Designing a minibinder against ribosomal protein uS10

The binder covers a hydrophobic patch between a helix and a strand of small ribosomal subunit protein uS10 from Caldicellulosiruptor bescii, along with the connecting loop and several nearby acidic residues. All structures and binding effects here are computed, not measured.

Target sequence: MSKAQRMRIKLKSFDYKLLEQSAKKIVETAKNTGAEVSGPVPLPTDREVITIIRAPHKYKDSREQFEIKTHKRLIDIIKPTQKTVDALMRVELPAGVDIEIKLKEV

Starting binder: EKTHRVRVYDPRFRNVRVEQFREDGKPRYRATADQYDDDDRLLARVRAPALAVSEDGKLVFFKARGINRNGKPVTRLLAVELIEQ

In silico complex, binder last:
């Protein structure tokens, strides 16, 4: 990295345990390269309710509701070096964990 | 549409190619790459849009979906340095 920047990483998952494991791995990896790390900070969980109408039959309540929760964590890596970037390339995120990254100058 | 010369510091990604194109007046990037394990076995072929671009436009991040050595699906981060032609 040729300039002082902040790397803001947002992790999302339906699975709380996978999210915690992935966030911990990213933080440890970045700290091991000497980068200053803030987080992981929990962000508000997104909730989506899906209503399904069951096939008609003689009973009244033919609806079911399902709740989908998306858990989120925010990690800031301050002034990441090339070593930090190379180390992050070795991290494996399990299926079900999504990553978003924003790069900002400080 | 522009194809960049690239530098990648992780030898597990080979044949890395980054294309730049414009969408809604904004530059966009797409990468293709071959992803290998430590034993030079091909794990996956990557085709992905950019996840993030540095403000100077020289460093681009991509999600590389593949399979690890245990056969489990994983996402890895591919960081690509773009070289001016």
């Amino acid at each position: 990295m040729s300039k002082a920047q902040r790397m803001r990483i947002k992790l999302k998952s339906f699975d709380y345990k996978l999210l915690e494991q992935s966030a911990k791995k990213i933080v440890e990896t970045a700290k091991n390269t000497g980068a200053e790390v803030s987080g992981p900070v929990p962000l508000p969980t997104d909730r989506e309710v899906i209503t399904i109408i069951r096939a008609p039959h003689k009973y009244k309540d033919s609806r079911e509701q399902f709740e989908i929760k998306t858990h989120k964590r925010l990690i800031d890596i301050i002034k990441p070096t090339q070593k930090t970037v190379d180390a992050l390339m070795r991290v494996e995120l399990p299926a079900g964990v999504d990553i978003e990254i924003k790069l900002k100058e400080v | 549409e522009k194809t960049h010369r690239v530098r990648v510091y992780d030898p597990r990604f080979r044949n890395v190619r980054v294309e730049q194109f414009r969408e809604d007046g904004k530059p966009r990037y797409r990468a293709t790459a071959d992803q290998y394990d430590d034993d030079d076995r091909l794990l996956a072929r990557v085709r992905a849009p950019a996840l993030a671009v540095s403000e100077d436009g020289k460093l681009v991040f991509f999600k590389a979906r593949g399979i690890n050595r245990n056969g489990k699906p994983v996402t890895r981060l591919l960081a690509v340095e773009l070289i001016e032609q």

Each candidate modifies the reference, meaning the best design so far. Residues belong to the binder unless marked as the target's.

Candidate 1 swaps valine 8 to tyrosine, leucine 51 to isoleucine, alanine 52 to tyrosine and phenylalanine 61 to isoleucine. Val8 grazes target Met89, while the other three, on strands, cover target Met7, Val85, Ile99, Ile101 and Leu103. Predicted binding is much weaker. No reliable pose emerges, perhaps because the hydrophobic face no longer fits.

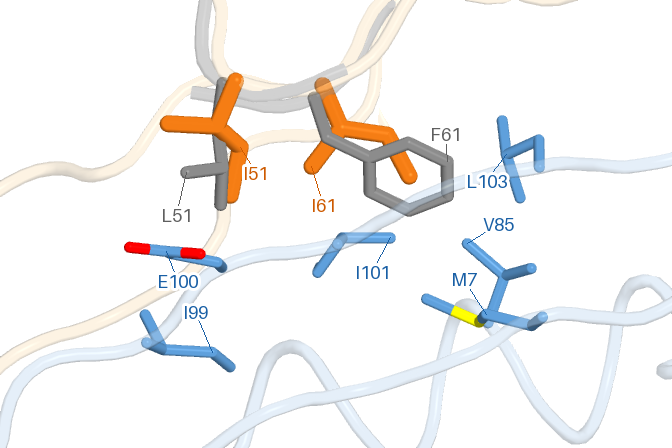
Phenylalanine 61 and leucine 51 to isoleucine, overlaid on the reference pose near target Ile101 and Leu103, with old side chains gray, new orange and target blue. Only one of the repeated predictions is pictured each time, with dashes for its possible hydrogen bonds; the discussion ignores those that don't recur across predictions.

Candidate 2 changes proline 27 to threonine, on a strand without lasting target contact. Predicted binding is essentially unchanged, and Thr27 also stays off the interface.

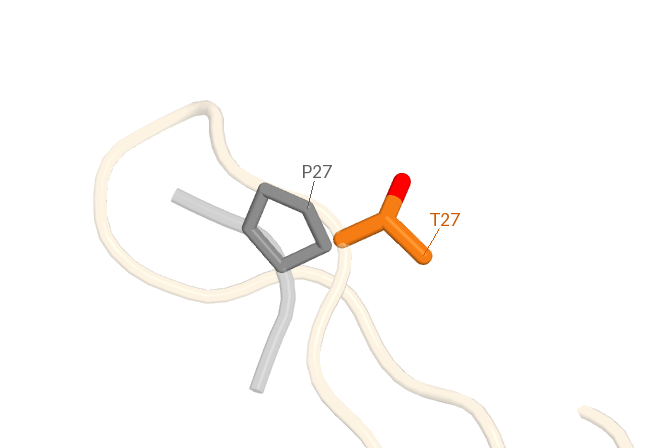
Proline 27 to threonine, with no target residue nearby.

Candidate 3 takes valine 8 to leucine, leucine 59 to tyrosine and asparagine 68 to glutamate. Val8 and Asn68 brush target Met89 and Glu92 respectively. The predicted loss is large, and the binder's placement uncertain. Glu68 might repel target Glu92.

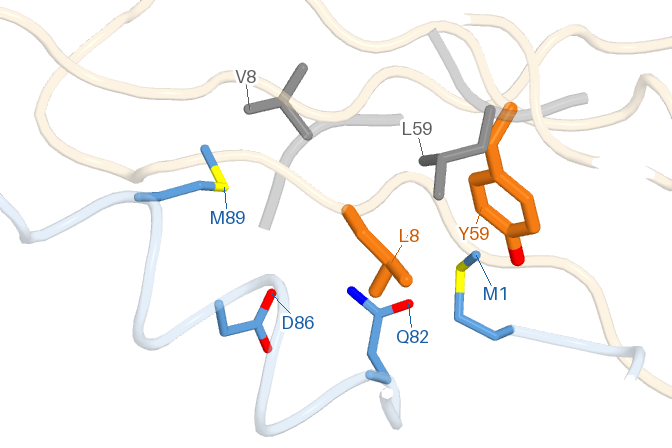
Valine 8 to leucine and leucine 59 to tyrosine, overlaid near target Gln82 and Met89.

Candidate 4 combines arginine 12 to isoleucine, phenylalanine 13 to valine, leucine 51 to methionine and leucine 78 to isoleucine. Only Leu51 packs firmly, against target Ile99 and Ile101. This is expected to be a weaker binder. Met51 keeps both partners and adds target Glu100, so the contacts offer no clear explanation.

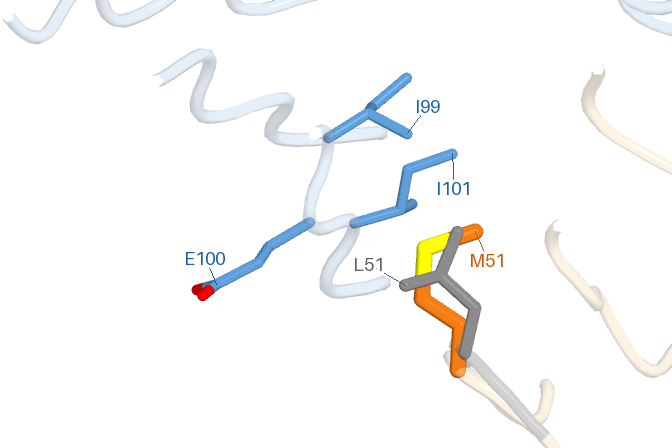
Leucine 51 to methionine beside target Ile99, Glu100 and Ile101.

Candidate 5 shortens leucine 77 to valine, at a strand position resting on target Ile101. The swap is predicted to diminish binding. Val77 touches target Ile99 as well as Ile101, but leucine's longer reach may fill the space better.

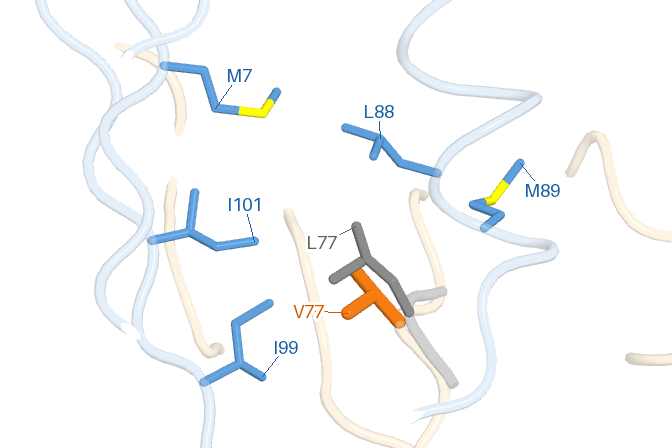
Leucine 77 to valine near target Ile99 and Ile101.

Candidate 6 makes four loop swaps: histidine 4 to arginine, tyrosine 9 to arginine, aspartate 10 to alanine and arginine 12 to glutamine. On the target helix, Tyr9 meets target Gln82, Asp10 meets target Met89, and Arg12 skims target Met89 and Arg90. Predicted binding is stronger, and this becomes the reference. Arg9 adds a salt bridge to target Asp86, Ala10 gives target Met89 a nonpolar neighbor, and Arg65 now pairs with target Asp98. Any of these could contribute.

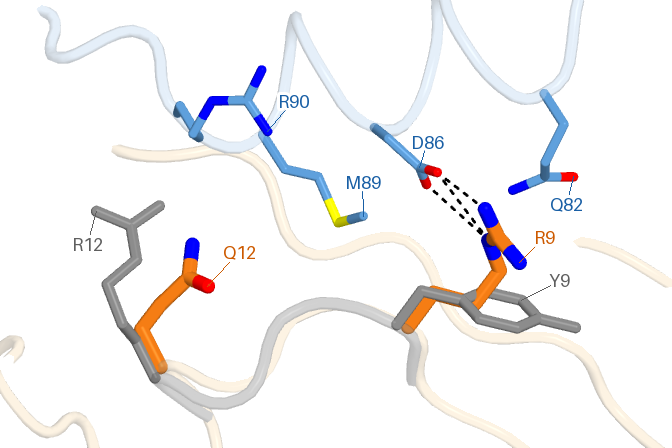
Tyrosine 9 to arginine and arginine 12 to glutamine near target Asp86 and Met89.

Candidate 7 changes arginine 4 to phenylalanine, valine 8 to proline, leucine 51 to glutamate and glutamate 55 to alanine. Leu51 covers target Ile99 and Ile101, and Glu55 lies against target Glu105. The result is far inferior by the score. Glu51 hardly reaches the isoleucines, suggesting that a charge suits this patch poorly.

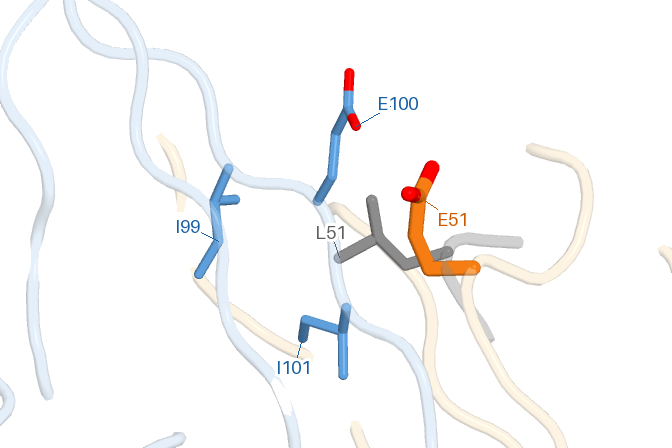
Leucine 51 to glutamate opposite target Ile99 and Ile101.

Candidate 8 swaps leucine 51 to tyrosine, alanine 52 to serine, serine 54 to glutamine and arginine 76 to proline. The first three line the target strand, while Arg76 forms a salt bridge with target Glu92. Predicted binding falls sharply, with no dependable pose. Proline cannot keep that bridge and may distort its own strand.

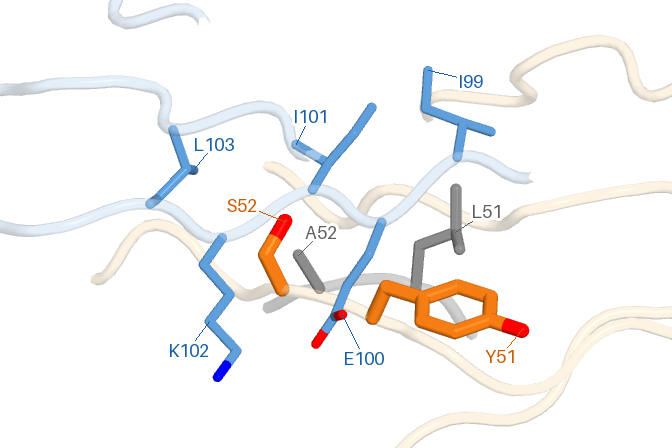
Leucine 51 to tyrosine and alanine 52 to serine near target Ile101 and Leu103.

Candidate 9 takes valine 53 to phenylalanine, glutamate 55 to lysine, valine 74 to phenylalanine and leucine 77 to serine. The originals touch target Leu103 (lightly), Glu105, Glu92 and Ile101 respectively. A much weaker binder is expected. The pose is unresolved, though polar Ser77 plausibly sacrifices hydrophobic packing.

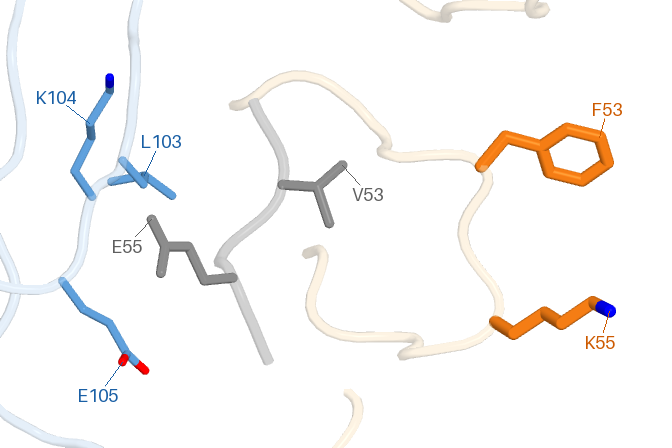
Glutamate 55 to lysine and valine 53 to phenylalanine, overlaid near target Leu103 and Glu105.

Candidate 10 changes threonine 3 to valine, aspartate 38 to alanine and serine 54 to threonine, all in loops. Only Ser54 reaches the target, grazing its Gln5 and Leu103. The set is predicted to boost binding and is carried forward. Thr54 settles against target Leu103, so its extra methyl may help, although its effect is not isolated.

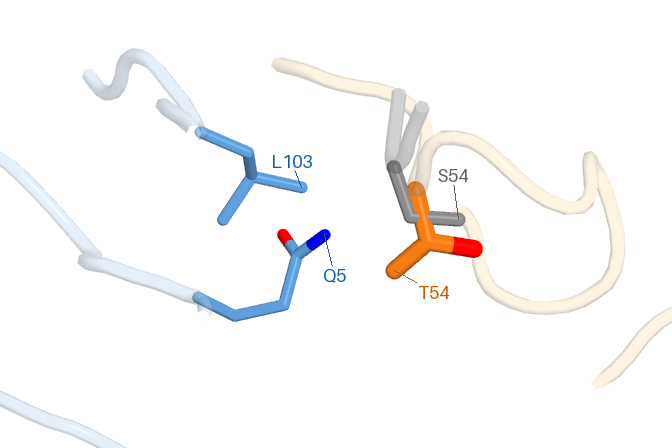
Serine 54 to threonine beside target Gln5 and Leu103.

Candidate 11 combines glutamine 12 to proline, leucine 51 to glutamine and glutamate 55 to alanine. These positions contact target Met89 (faintly), Ile101 and Glu105. A large predicted loss follows. All three contacts fade, and Gln51 hints that even uncharged polarity is unwelcome there.

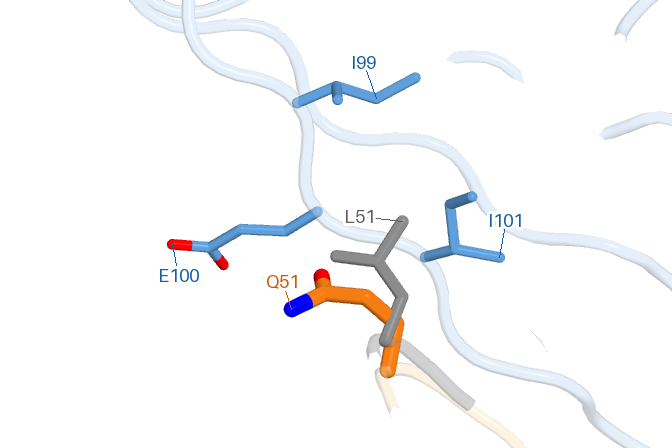
Leucine 51 to glutamine near target Ile99 and Ile101.

Candidate 12 swaps glutamine 35 to isoleucine, on a strand outside the interface. It is superior by the score and becomes the reference. Ile35 makes no lasting target contact to explain this, though beta-branched residues generally favor strands.

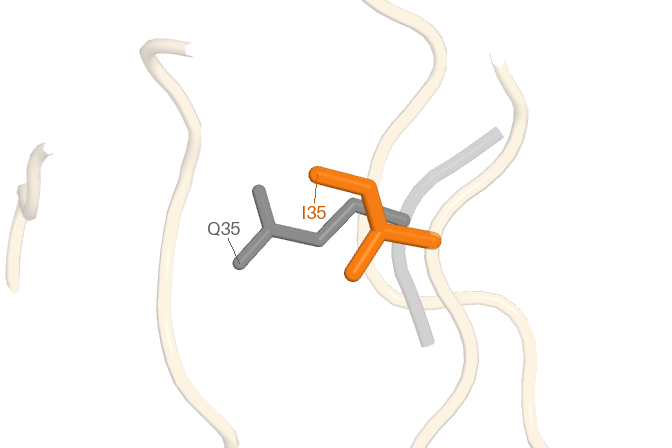
Glutamine 35 to isoleucine, with no target residue nearby.

Candidate 13 changes phenylalanine 61 to threonine, where the ring lies against target Met7, Val85 and Leu103. Predicted binding is far weaker. Thr61 holds none of these contacts, and Leu51 loses target Ile99, suggesting that the ring anchors the surrounding packing.

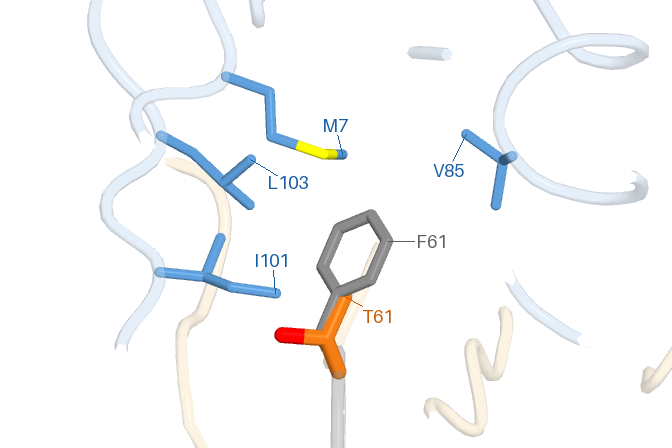
Phenylalanine 61 to threonine near target Met7, Val85 and Leu103.

Candidate 14 takes arginine 9 to threonine, threonine 54 to leucine, glutamate 55 to arginine and valine 74 to lysine. Their respective partners include target Asp86, Leu103, Glu105 and Glu92. The swaps are predicted to diminish binding greatly. Without a trustworthy pose, losing the Arg9 salt bridge is just one possible cause.

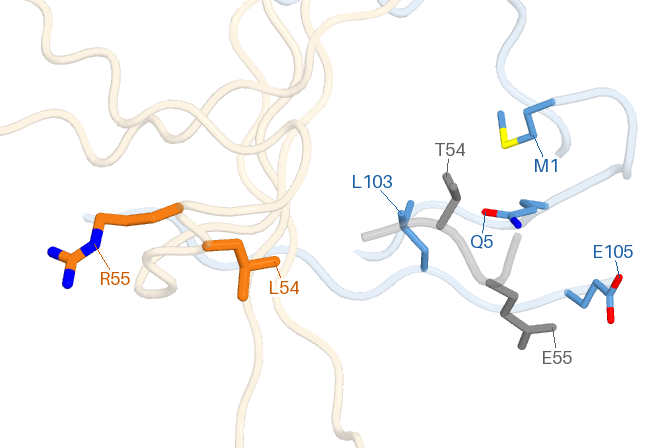
Glutamate 55 to arginine and threonine 54 to leucine, overlaid near target Leu103 and Glu105.

Candidate 15 swaps glutamine 12 to leucine. In the current reference, Gln12 hydrogen-bonds to the backbone of target Met89. Predicted binding holds about level, and the reference stays. Leu12 only brushes that methionine, so the bond appears dispensable.

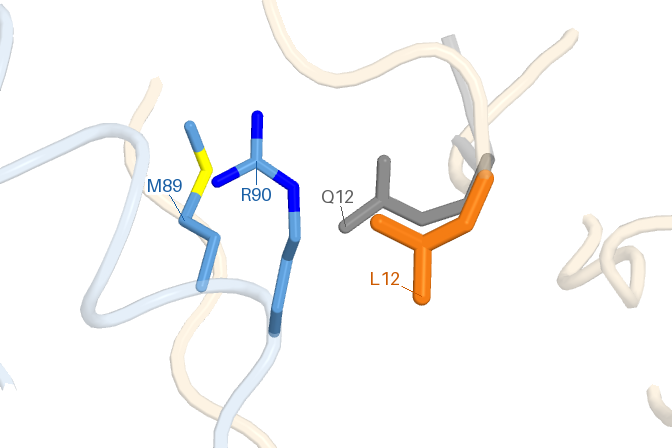
Glutamine 12 to leucine beside target Met89 and Arg90.

Candidate 16 changes aspartate 37 to alanine, glutamate 55 to alanine and lysine 58 to arginine. Only Glu55 has a partner, the like-charged target Glu105. The candidate is comparable by the score and is not kept. Ala55 retains the contact without the repulsion, but lost contacts with target Ile99 and Glu92 elsewhere may offset any benefit.

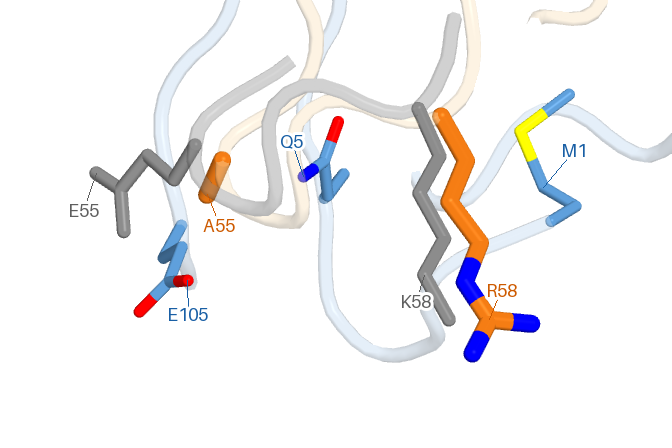
Glutamate 55 to alanine and lysine 58 to arginine near target Gln5 and Glu105.

Candidate 17 combines glutamine 12 to aspartate, aspartate 34 to glutamate, leucine 51 to glutamate and threonine 54 to serine. Gln12, Leu51 and Thr54 together engage target Met89, Ile99, Ile101 and Leu103. It is expected to bind much more weakly. Those contacts loosen or vanish, and Arg76 loses its salt bridge. A charge at position 51 is again a likely contributor.

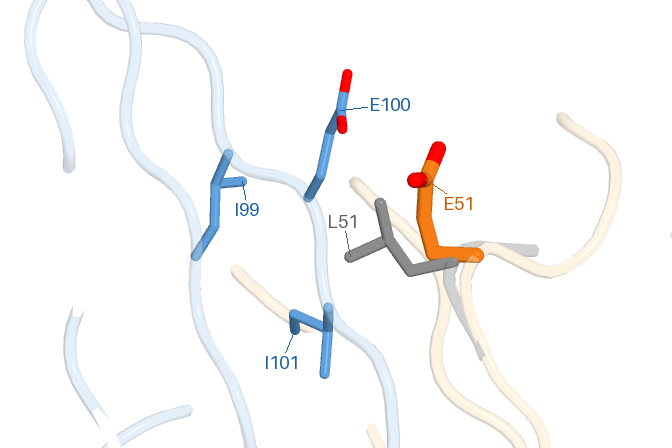
Leucine 51 to glutamate beside target Ile99, Glu100 and Ile101.

Candidate 18 swaps valine 53 to methionine, glutamate 55 to arginine, leucine 77 to phenylalanine and alanine 79 to valine. The old residues meet target Leu103 (lightly), Glu105, Ile101 and Met89. The predicted loss is large. Yet Arg55 forms a salt bridge with target Glu105, Phe77 adds target Leu88, Met89 and Ile99, and Val79 adds target Val85. These gains do not explain the outcome, but Leu51 loses target Ile99, so the added bulk may disturb the fit.

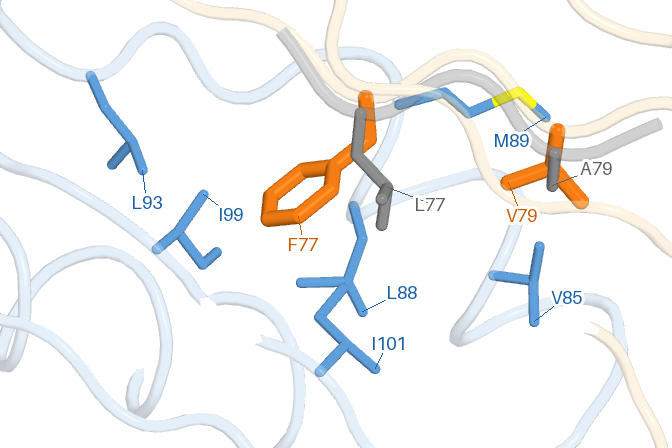
Leucine 77 to phenylalanine and alanine 79 to valine near target Val85, Leu88 and Met89.

The best design is candidate 12, far superior to the start by the score and with a confidently modelled interface. It carries Arg4, Arg9, Ala10 and Gln12 from candidate 6, Val3, Ala38 and Thr54 from candidate 10, and its own Ile35.

Final binder: EKVRRVRVRAPQFRNVRVEQFREDGKPRYRATADIYDADDRLLARVRAPALAVTEDGKLVFFKARGINRNGKPVTRLLAVELIEQ

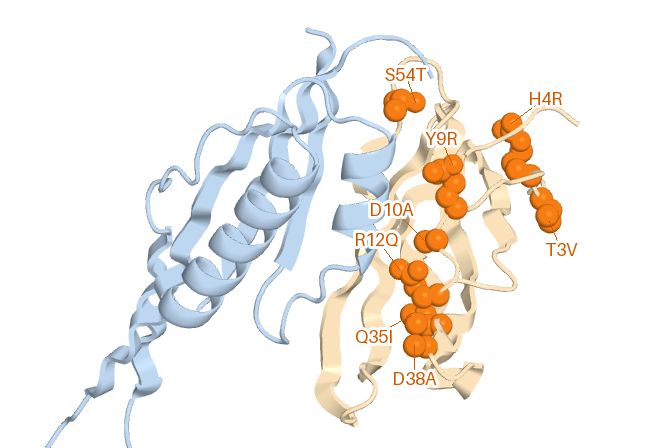
The final complex, with the target pale blue, the binder pale orange and changed side chains as orange spheres.

The predictions favor a closely fitted hydrophobic center: an aromatic ring at position 61 against target Met7, Val85 and Leu103, and leucines at 51 and 77 around target Ile101. The best design also keeps small alanines at 52 and 79, and backbone hydrogen bonds from Pro73 and Thr75 to target Ala95 and Leu93.

At the rim, the favored design sets positive charges against target acids, with Arg9 at target Asp86, Lys63 and Arg65 at target Asp98, and Arg76 at target Glu92. Ala10 and Thr54 add compact packing, though none of these rim residues is tested alone. The predictions argue against polar residues at 51, 61 or 77, shortening Leu77, and enlarging several central side chains at once.